# Covering a greasy helical groove with a charged rim on a Fis-like protein

The target is a putative Fis-like DNA-binding protein from Betaproteobacteria, and the sequence used here may be only one domain of it. Its binding site sets a mixed chemical problem. Helices present a greasy surface of leucine, alanine, methionine and tyrosine, while lysines and acidic residues sit around it. A binder has to bury the greasy part and still give the polar and charged groups suitable partners. The binder is a 75-residue minibinder built from helices and loops.

Target sequence: MKTIPIAESVRANLQKYLDDLQGIPPTNLHAMLMAAVEKPLLEFVLERTGNNQSLASQWLGIHRNTLRKKMQEQDLLL

Starting binder sequence: PSPAERARDRQRRAARVLRAAANFLRGFPGDRRLSRRTRRLADAVQRGEGAPELELLRRRHGGPFSHIVAILREQ

Modelled complex:
Amino acid sequence: MKTIPIAESVRANLQKYLDDLQGIPPTNLHAMLMAAVEKPLLEFVLERTGNNQSLASQWLGIHRNTLRKKMQEQDLLL
Amino acid sequence: PSPAERARDRQRRAARVLRAAANFLRGFPGDRRLSRRTRRLADAVQRGEGAPELELLRRRHGGPFSHIVAILREQ
């Protein structure tokens, strides 16, 4: 299995985003990237824990209530 | 430039930011559903429409949607 270093992927995707802006200055890059990274992290852990939020929160190292809030923000709640 | 020309310029710039966000969502996090929704919103915003959907997405996802609202509200 072949993987891409995380830093390379982040730089490439941010560069593409800047190119698409065509000179419009970006704002909110920090929030945009953190939200984008968080969603696949939550999906990965929820998938592997069978949607067990207690176990998922343990894997993530965050409290269960925090996980629920993040799931709502990422449109992952039922 | 006239007020109508300024409004069209704001709409074009807002739509460009939305399309950039849609491409980012499809590429890096791989969220095709949100990417397609965002691209459809870009088309609506370029037509001067889409304010309710934009506000909903801004509240839920933040990031570039806040930037787009700021562009559309420039004087």
């Amino acid at each position: 299995m072949k993987t891409i270093p995380i830093a390379e992927s982040v730089r490439a995707n941010l560069q593409k985003y800047l190119d698409d802006l065509q000179g419009i200055p970006p704002t909110n890059l920090h929030a945009m990237l953190m939200a984008a990274v968080e969603k696949p992290l939550l999906e990965f852990v929820l998938e592997r824990t069978g949607n067990n939020q207690s176990l998922a929160s343990q894997w993530l190292g965050i409290h269960r209530n925090t996980l629920r809030k993040k799931m709502q923000e990422q449109d992952l709640l039922l | 430039p006239s007020p109508a020309e300024r409004a069209r310029d704001r709409q074009r710039r807002a739509a460009r930011v939305l399309r950039a966000a849609a491409n980012f969502l499809r590429g890096f996090p791989g969220d095709r559903r949100l990417s397609r929704r965002t691209r459809r919103l870009a088309d609506a915003v370029q037509r001067g429409e889409g304010a309710p959907e934009l506000e909903l997405l801004r509240r839920r996802h933040g990031g570039p949607f806040s930037h787009i609202v700021a562009i559309l509200r420039e004087q």

Every structure and every outcome below is a computed estimate from a structure prediction model, plausible perhaps, but never measured.

In the starting model, the binder's helix 1 lay along the target's Y17, L21 and I24. Binder F24 and F28 covered the greasy patch around the target's M32 and A36, and binder D31 and R60 made salt bridges with the target's K39 and D75. Each trial changed the best design so far, called the parent.

## The end of helix 3 and the arginine face of helix 1

Trial 1 combined R60P, at the end of the binder's helix 3, with H61I in the loop just after it. The comment attached to the pair was that it seemed to help predicted binding, and both replacements were carried forward. The contacts don't explain the gain. R60 gave up its salt bridge with the target's D75, P60 came only marginally near E73, and I61 had no steady partner. Neighboring binder R59 did settle against the target's E73.

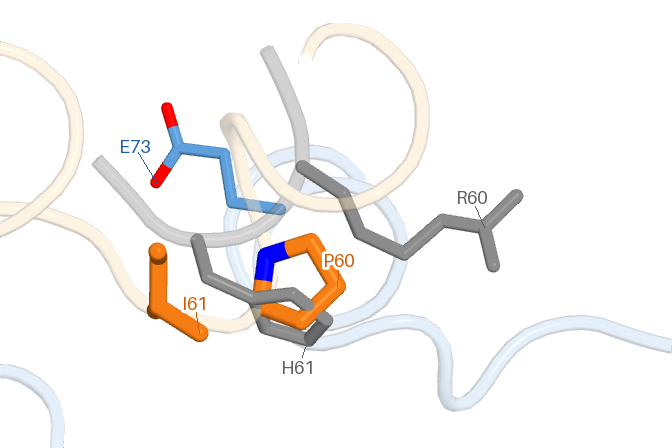
Close-up of R60P and H61I near the target's E73, with the old side chains gray, the new ones orange and the target's residue blue. Only one of the repeated predictions is pictured each time, with dashes for its possible hydrogen bonds; a bond that most other predictions lack is treated as absent in the text.

Trial 2 joined R13L and R16K, both on the binder's helix 1. Together they left the design a weaker predicted binder, so the parent stayed. L13 still rested on the target's I24. K16 kept a hydrogen bond to Q22 and its contact with I24, but lost the one with L21. Lysine's smaller polar head may cover this edge less well than arginine's, though the trial does not separate the two replacements.

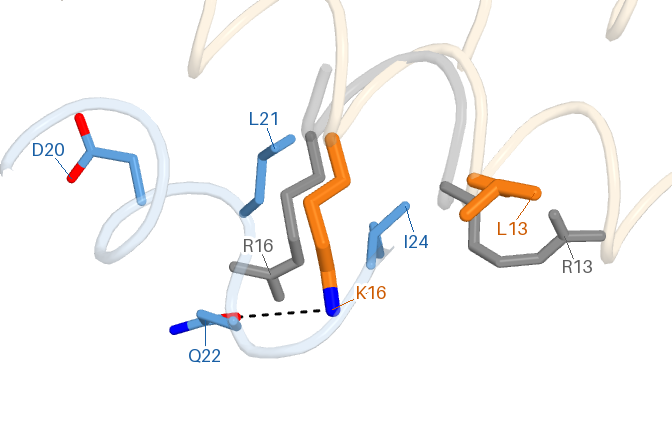
Close-up of R13L and R16K beside the target's D20, L21, Q22 and I24.

## The K39 side and the middle of helix 1

Trial 3 put D31S, in the loop after helix 1, together with R59Q on helix 3. Here the pair lowered predicted binding by a wide margin, and the parent was kept. In the parent, D31 paired with the target's K39 and R59 lay against E73. The model gave no trustworthy placement for the variant, so its new contacts cannot be read. Both replacements removed a charge that faced an opposite one, which may have contributed.

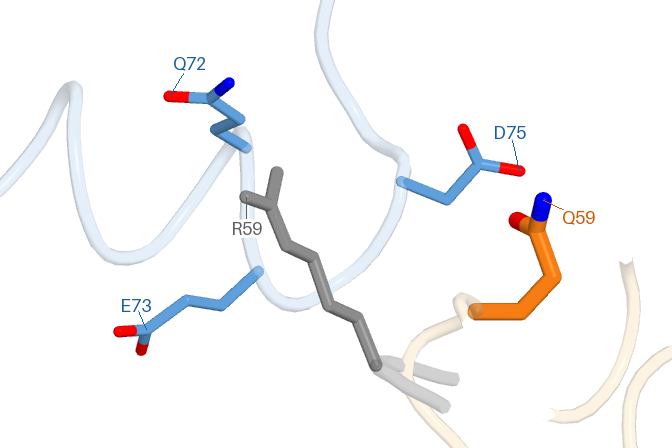
Close-up of R59Q near the target's Q72, E73 and D75, with the variant laid onto the earlier design's pose.

Trial 4 paired A20F, in the middle of helix 1, with R59Y on helix 3. The comment attached to these was that they seemed to hurt predicted binding badly; the parent stood. A20 had fitted against the target's Y17, D20 and L21. A large phenylalanine may not fit where a small alanine did, but the predicted complex was too uncertain to show this, and R59Y changed at the same time.

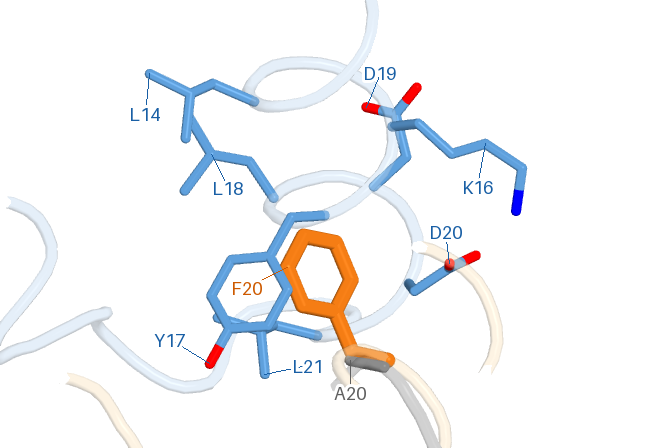
Close-up of A20F near the target's L14, K16, Y17, L18, D19, D20 and L21, with the variant laid onto the earlier design's pose.

## R16 and the two phenylalanines

Trial 5 made R16Q and F24M, both on helix 1. They left the design a weaker predicted binder, and neither was kept. Q16 still touched the target's Q22 and I24, and its side chain now hydrogen-bonded to the backbone of D20. M24 held on to Y17 and M32 but lost N13 and A36. The loss of a flat aromatic ring from the greasy patch is a likely part of the cost, though R16Q may share it.

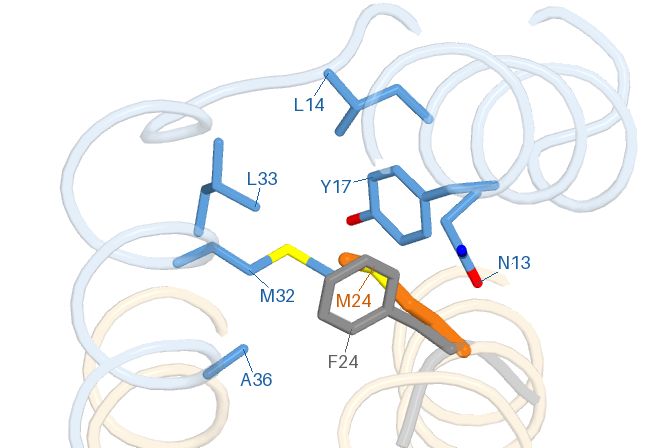
Close-up of F24M among the target's N13, L14, Y17, M32, L33 and A36.

Trial 6 changed the same two positions, this time to R16L and F24K. Here the replacements lowered predicted binding sharply, and the parent remained. The parent's F24 sat against the target's N13, Y17, M32 and A36, while R16 hydrogen-bonded to Q22. This pair put a charge where the greasy ring had been and a greasy side chain where the charge had been, a swap that probably suits neither spot. The variant's own pose was not reliable.

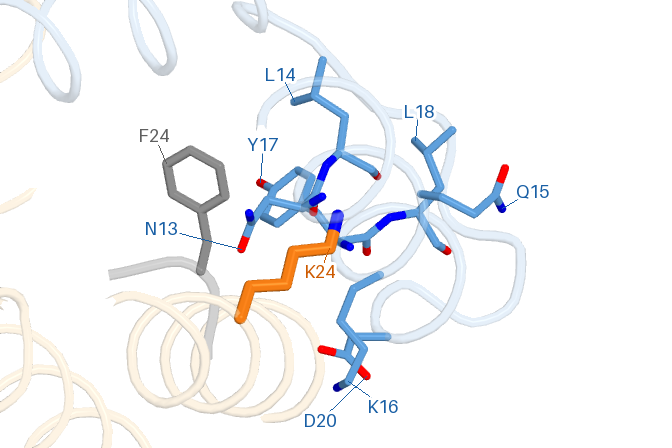
Close-up of F24K near the target's N13, L14, Q15, K16, Y17, L18 and D20, with the variant laid onto the earlier design's pose.

Trial 7 brought together R16K and F28Y, the second in the loop after helix 1. The comment attached to them was that they seemed to hurt predicted binding severely, and the parent was retained. F28 had been buried against the target's S9, V10, N13, L33, A36 and V37. Tyrosine adds a polar hydroxyl to that ring, which may be unwelcome in such a greasy pocket. No dependable pose was available to test this, and R16K was also present.

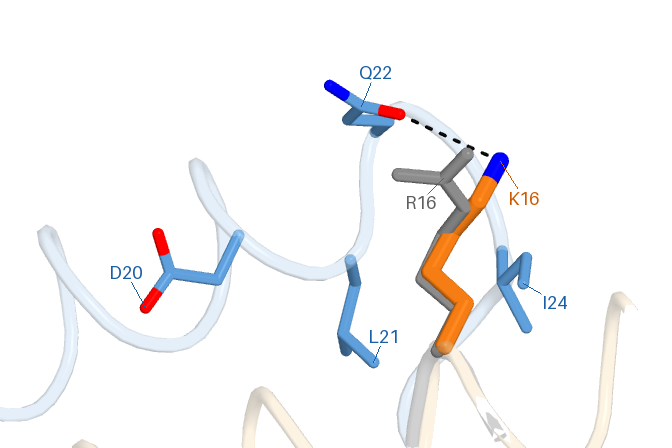
Close-up of R16K beside the target's D20, L21, Q22 and I24.

## The loop after helix 1 and the start of helix 4

Trial 8 placed D31E in the loop and P64K at the start of helix 4. The two left the design a weaker predicted binder, so the parent carried on. The whole pose shifted. E31 lost the firm salt bridge with the target's K39, and K64 moved from M32 to A35. Binder F28 also lost its hold on S9, N13 and L33. Exchanging proline for a charged lysine beside greasy M32 may have been unfavorable, but the shift blurs the cause.

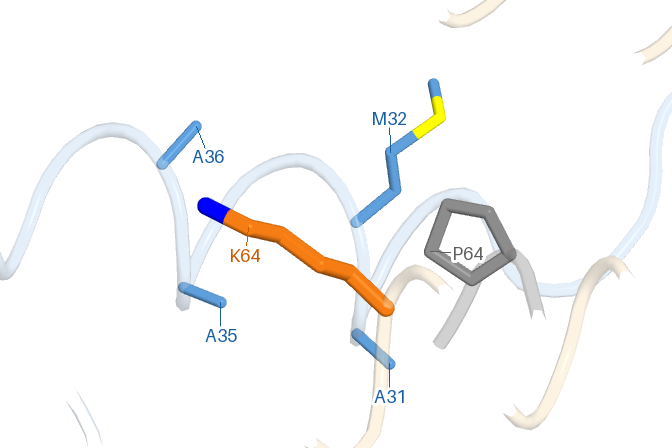
Close-up of P64K near the target's A31, M32, A35 and A36, with the old binder laid onto the new pose.

## The groove between the target's Y17 and M32

Trial 9 held N23F and F24H, neighbors on helix 1. Here they lowered predicted binding by a large amount, and the parent was unchanged. N23 had hydrogen-bonded to the target's D20, something phenylalanine's side chain cannot do. Histidine at 24 is aromatic but smaller and more polar than phenylalanine, so it probably covers the greasy patch less well. The model was not sure enough of the complex to divide the loss between them.

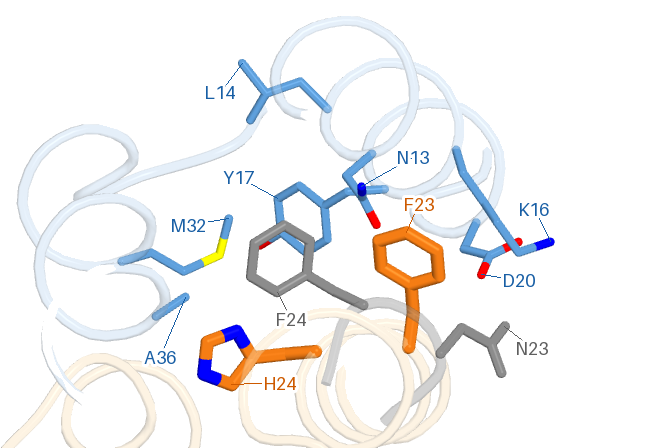
Close-up of N23F and F24H near the target's N13, L14, K16, Y17, D20, M32 and A36.

Trial 10 combined A21S and F24M on helix 1. The comment attached to the pair was that it seemed to hurt predicted binding greatly, and the parent was kept. S21 made the same faint approach to the target's Y17 as A21 had. M24 kept Y17 and M32 but let go of N13 and A36, and binder R59 came away from E73. The thinner coverage at position 24 is the more visible change, though it may not account for the whole drop.

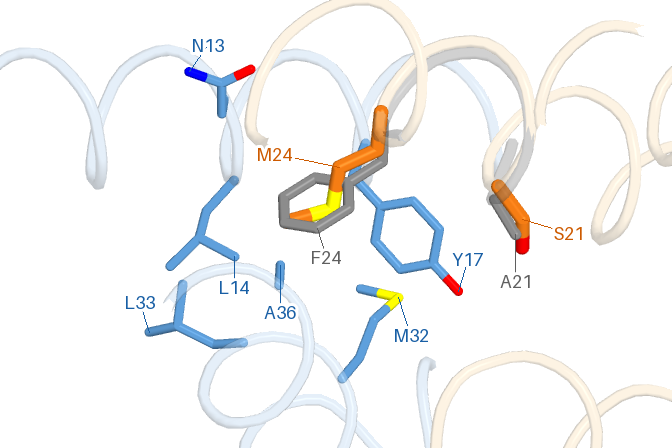
Close-up of A21S and F24M among the target's N13, L14, Y17, M32, L33 and A36.

Trial 11 paired F24I with H67R on helix 4. It left the design a far weaker predicted binder, and the parent stayed in place. F24 had filled the patch around the target's Y17 and M32. H67 had touched P26 and T27, with its side chain hydrogen-bonded to the backbone of P25. Isoleucine is greasy but lacks the aromatic ring, which may matter here. The variant's contacts were too uncertain to report, so H67R could be equally to blame.

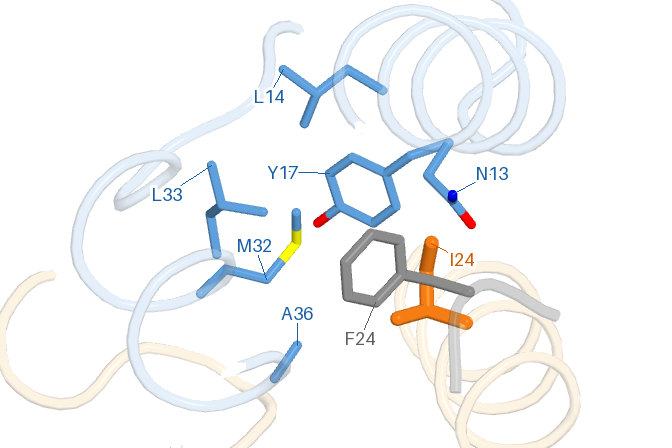
Close-up of F24I among the target's N13, L14, Y17, M32, L33 and A36.

Trial 12 made A20I on helix 1 and G27T near that helix's end. Here the pair lowered predicted binding heavily, with no change to the parent. A20 had nestled against the target's Y17, D20 and L21, whereas G27 only came close to N13. Isoleucine's extra bulk may crowd a place where alanine fits. With no firm pose and two replacements, that remains a guess.

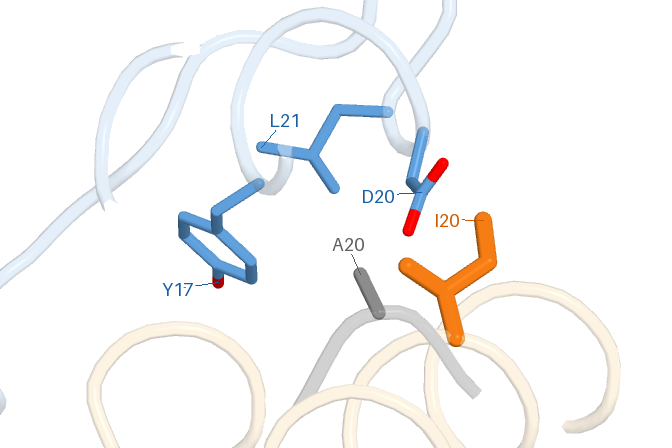
Close-up of A20I near the target's Y17, D20 and L21.

## Charges at the rim, and the aromatic loop

Trial 13 joined D31E in the loop with R59A on helix 3. The comment attached to them was that they seemed to hurt predicted binding by a wide margin, and the parent held. E31 kept the salt bridge with the target's K39, so losing that bond cannot be the reason. A59 had no steady partner, where R59 had rested against E73. Binder F28 also lost S9, N13 and L33. The missing positive charge near acidic E73 may be part of the cause.

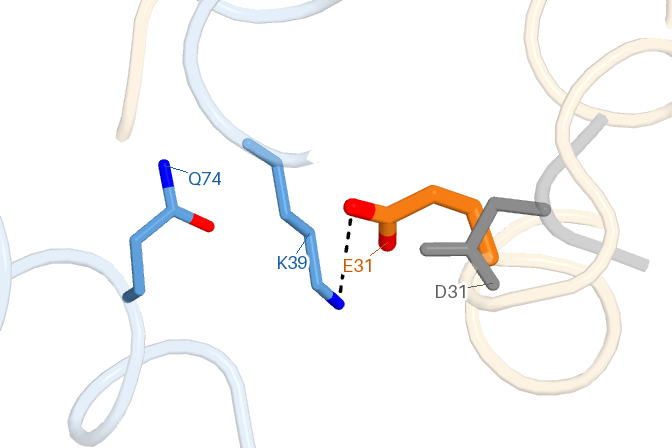
Close-up of D31E near the target's K39 and Q74.

Trial 14 put A21E beside F24Q, both on helix 1. They left the design a much weaker predicted binder, and the parent was not replaced. A21 had barely reached the target's Y17, while F24 had covered N13, Y17, M32 and A36. Glutamine is polar and has no ring, so it is probably a poor cover for greasy M32 and A36. The model found no convincing pose, and the share owed to A21E is unknown.

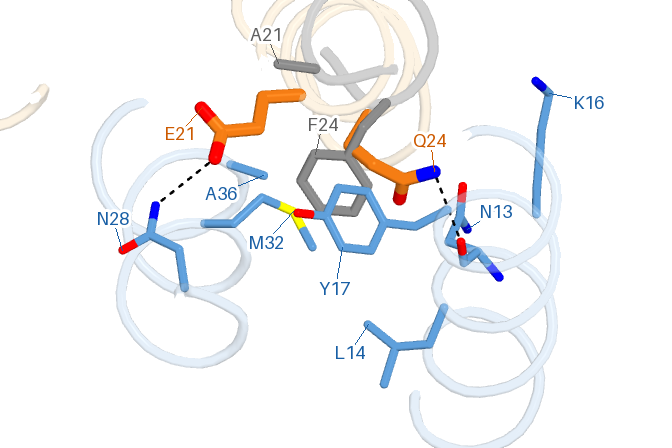
Close-up of A21E and F24Q near the target's N13, L14, K16, Y17, N28, M32 and A36.

Trial 15 made two tyrosines in the loop, F28Y and D31Y. Here they lowered predicted binding strongly, and the parent survived. The pose shifted. Y28 kept only A36 of F28's many target partners, and binder P29 lost A36 as well. Y31's side chain hydrogen-bonded to the backbone of the target's A35, in place of D31's salt bridge with K39. The added hydroxyl at 28 may disfavor deep burial, but D31Y could have caused the shift.

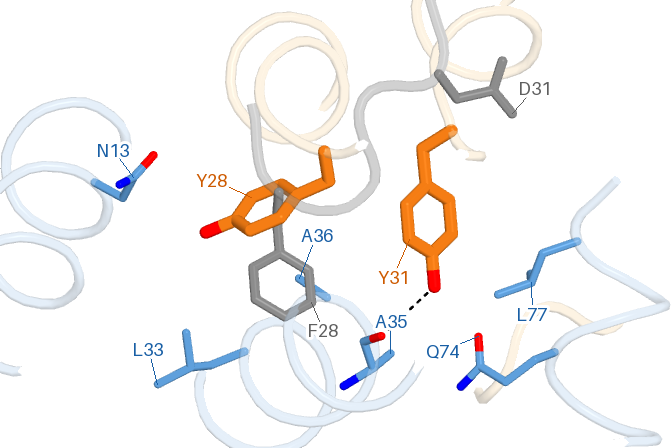
Close-up of F28Y and D31Y near the target's N13, L33, A35, A36, Q74 and L77, with the old binder laid onto the new pose.

Trial 16 combined F24M with G63R, in the loop before helix 4. The comment attached to the two was that they seemed to hurt predicted binding a great deal, so the parent went on. G63's backbone had hydrogen-bonded to the target's N28, and F24 had covered the greasy patch. Arginine is far larger than glycine and may crowd that close approach. The prediction was too unsure to confirm it or to set it apart from F24M.

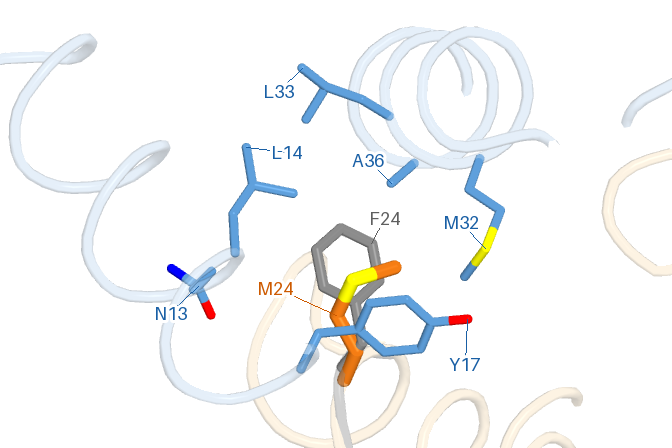
Close-up of F24M among the target's N13, L14, Y17, M32, L33 and A36.

## Position 21 and the polar rim

Trial 17 paired A21Y on helix 1 with G62A in the loop after helix 3. It left the design a stronger predicted binder, and both replacements joined the parent. A21 had hardly met the target, but Y21 lay against M32. Binder P64 gave up its own contact with M32, and A62, like G62, touched nothing steadily. The large aromatic side chain on a greasy methionine is the likelier source of the gain, although G62A was not tested alone.

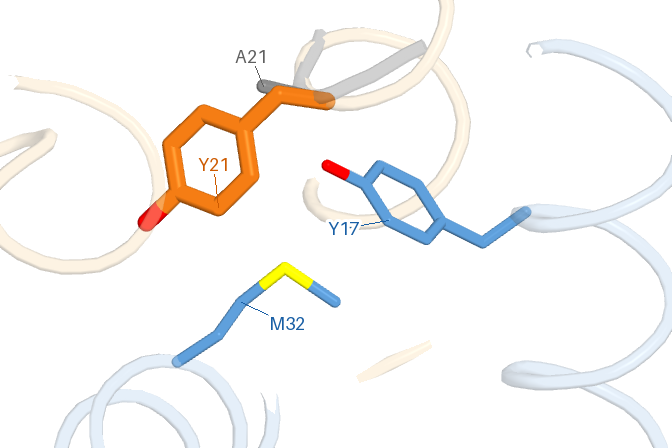
Close-up of A21Y near the target's Y17 and M32.

Trial 18 made D31N in the loop and P60R, which restored the original arginine at the end of helix 3. Here the pair raised predicted binding, and both were carried forward. N31 lost the salt bridge with the target's K39, but its side chain hydrogen-bonded to the backbone of A36. R60 regained the salt bridge with D75 and hydrogen-bonded to the backbone of E73, despite lying near the like charge of K39. Binder F24 also reached L14 and L33. The restored charge pairing probably helped, but the two effects cannot be separated.

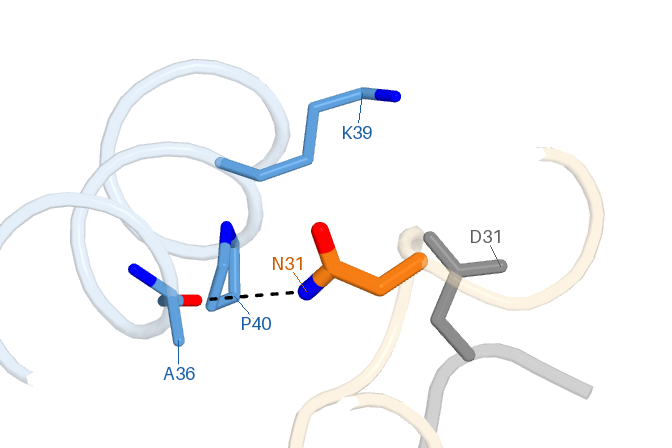
Close-up of D31N near the target's A36, K39 and P40.

Trial 19 joined F28W in the loop with G63L before helix 4. The comment attached to them was that they seemed to hurt predicted binding very much, and the parent remained. The contacts don't explain this. W28 still covered N13, L33, A36 and V37 and added V10, while L63 kept its backbone hydrogen bond to N28 and gained A31 and M32. Elsewhere, R60 lost its bond to the backbone of E73, and P64 lost M32.

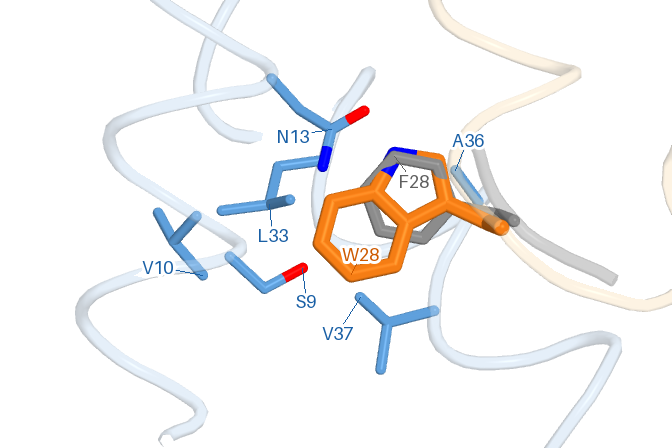
Close-up of F28W among the target's S9, V10, N13, L33, A36 and V37.

## The overall best design

The overall best was the parent that came out of trial 18. It carried A21Y, D31N, H61I and G62A relative to the start, with R60 back in its original form. It was predicted to be a far better binder than the starting design, with a confidently modelled interface.

Final binder sequence: PSPAERARDRQRRAARVLRAYANFLRGFPGNRRLSRRTRRLADAVQRGEGAPELELLRRRIAGPFSHIVAILREQ

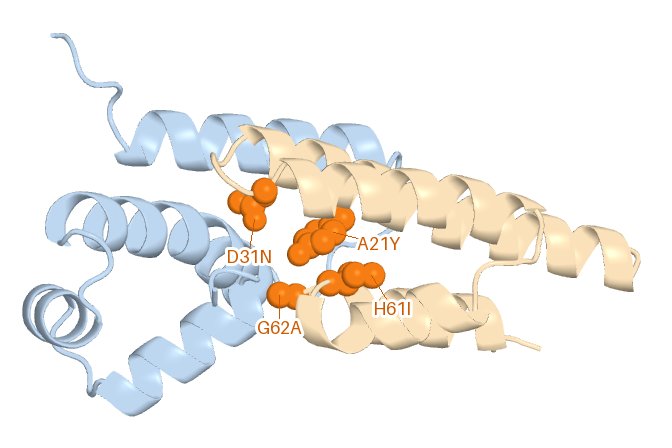
The whole final complex, with the target pale blue, the binder pale orange and the side chains that differ from the start shown as orange spheres.

## What this target wants from a binder

The predictions favor a large aromatic core. Phenylalanine at binder position 24 suits the patch formed by the target's N13, L14, Y17, M32, L33 and A36; methionine, isoleucine, histidine, glutamine and lysine all came with losses, always beside a second replacement. Phenylalanine also looks best at 28, where tyrosine and tryptophan both accompanied large drops. At 21, tyrosine against M32 is favored, while serine and glutamate appeared only in losing pairs.

Next to that core, position 20 seems to want something small: alanine fits by Y17, D20 and L21, and neither phenylalanine nor isoleucine was tolerated in the pairs tried. At 16, arginine is the safest choice beside L21, Q22 and I24, since lysine, glutamine and leucine all came with weaker predictions.

At the rim, a salt bridge to K39 is not essential. Asparagine at 31, bonded to the backbone of A36, was part of a gain, while glutamate fared poorly even when it kept the salt bridge. Arginine at 60 suits acidic D75, yet proline there also took part in a gain, so the preference is tentative. Arginine at 59 is worth keeping near E73, because every pair that replaced it fell far behind. Glycine at 63 is likewise the cautious choice near N28. The gains that came with H61I and G62A have no contact to explain them, and those two replacements are best treated as compatible, not as proven contributors.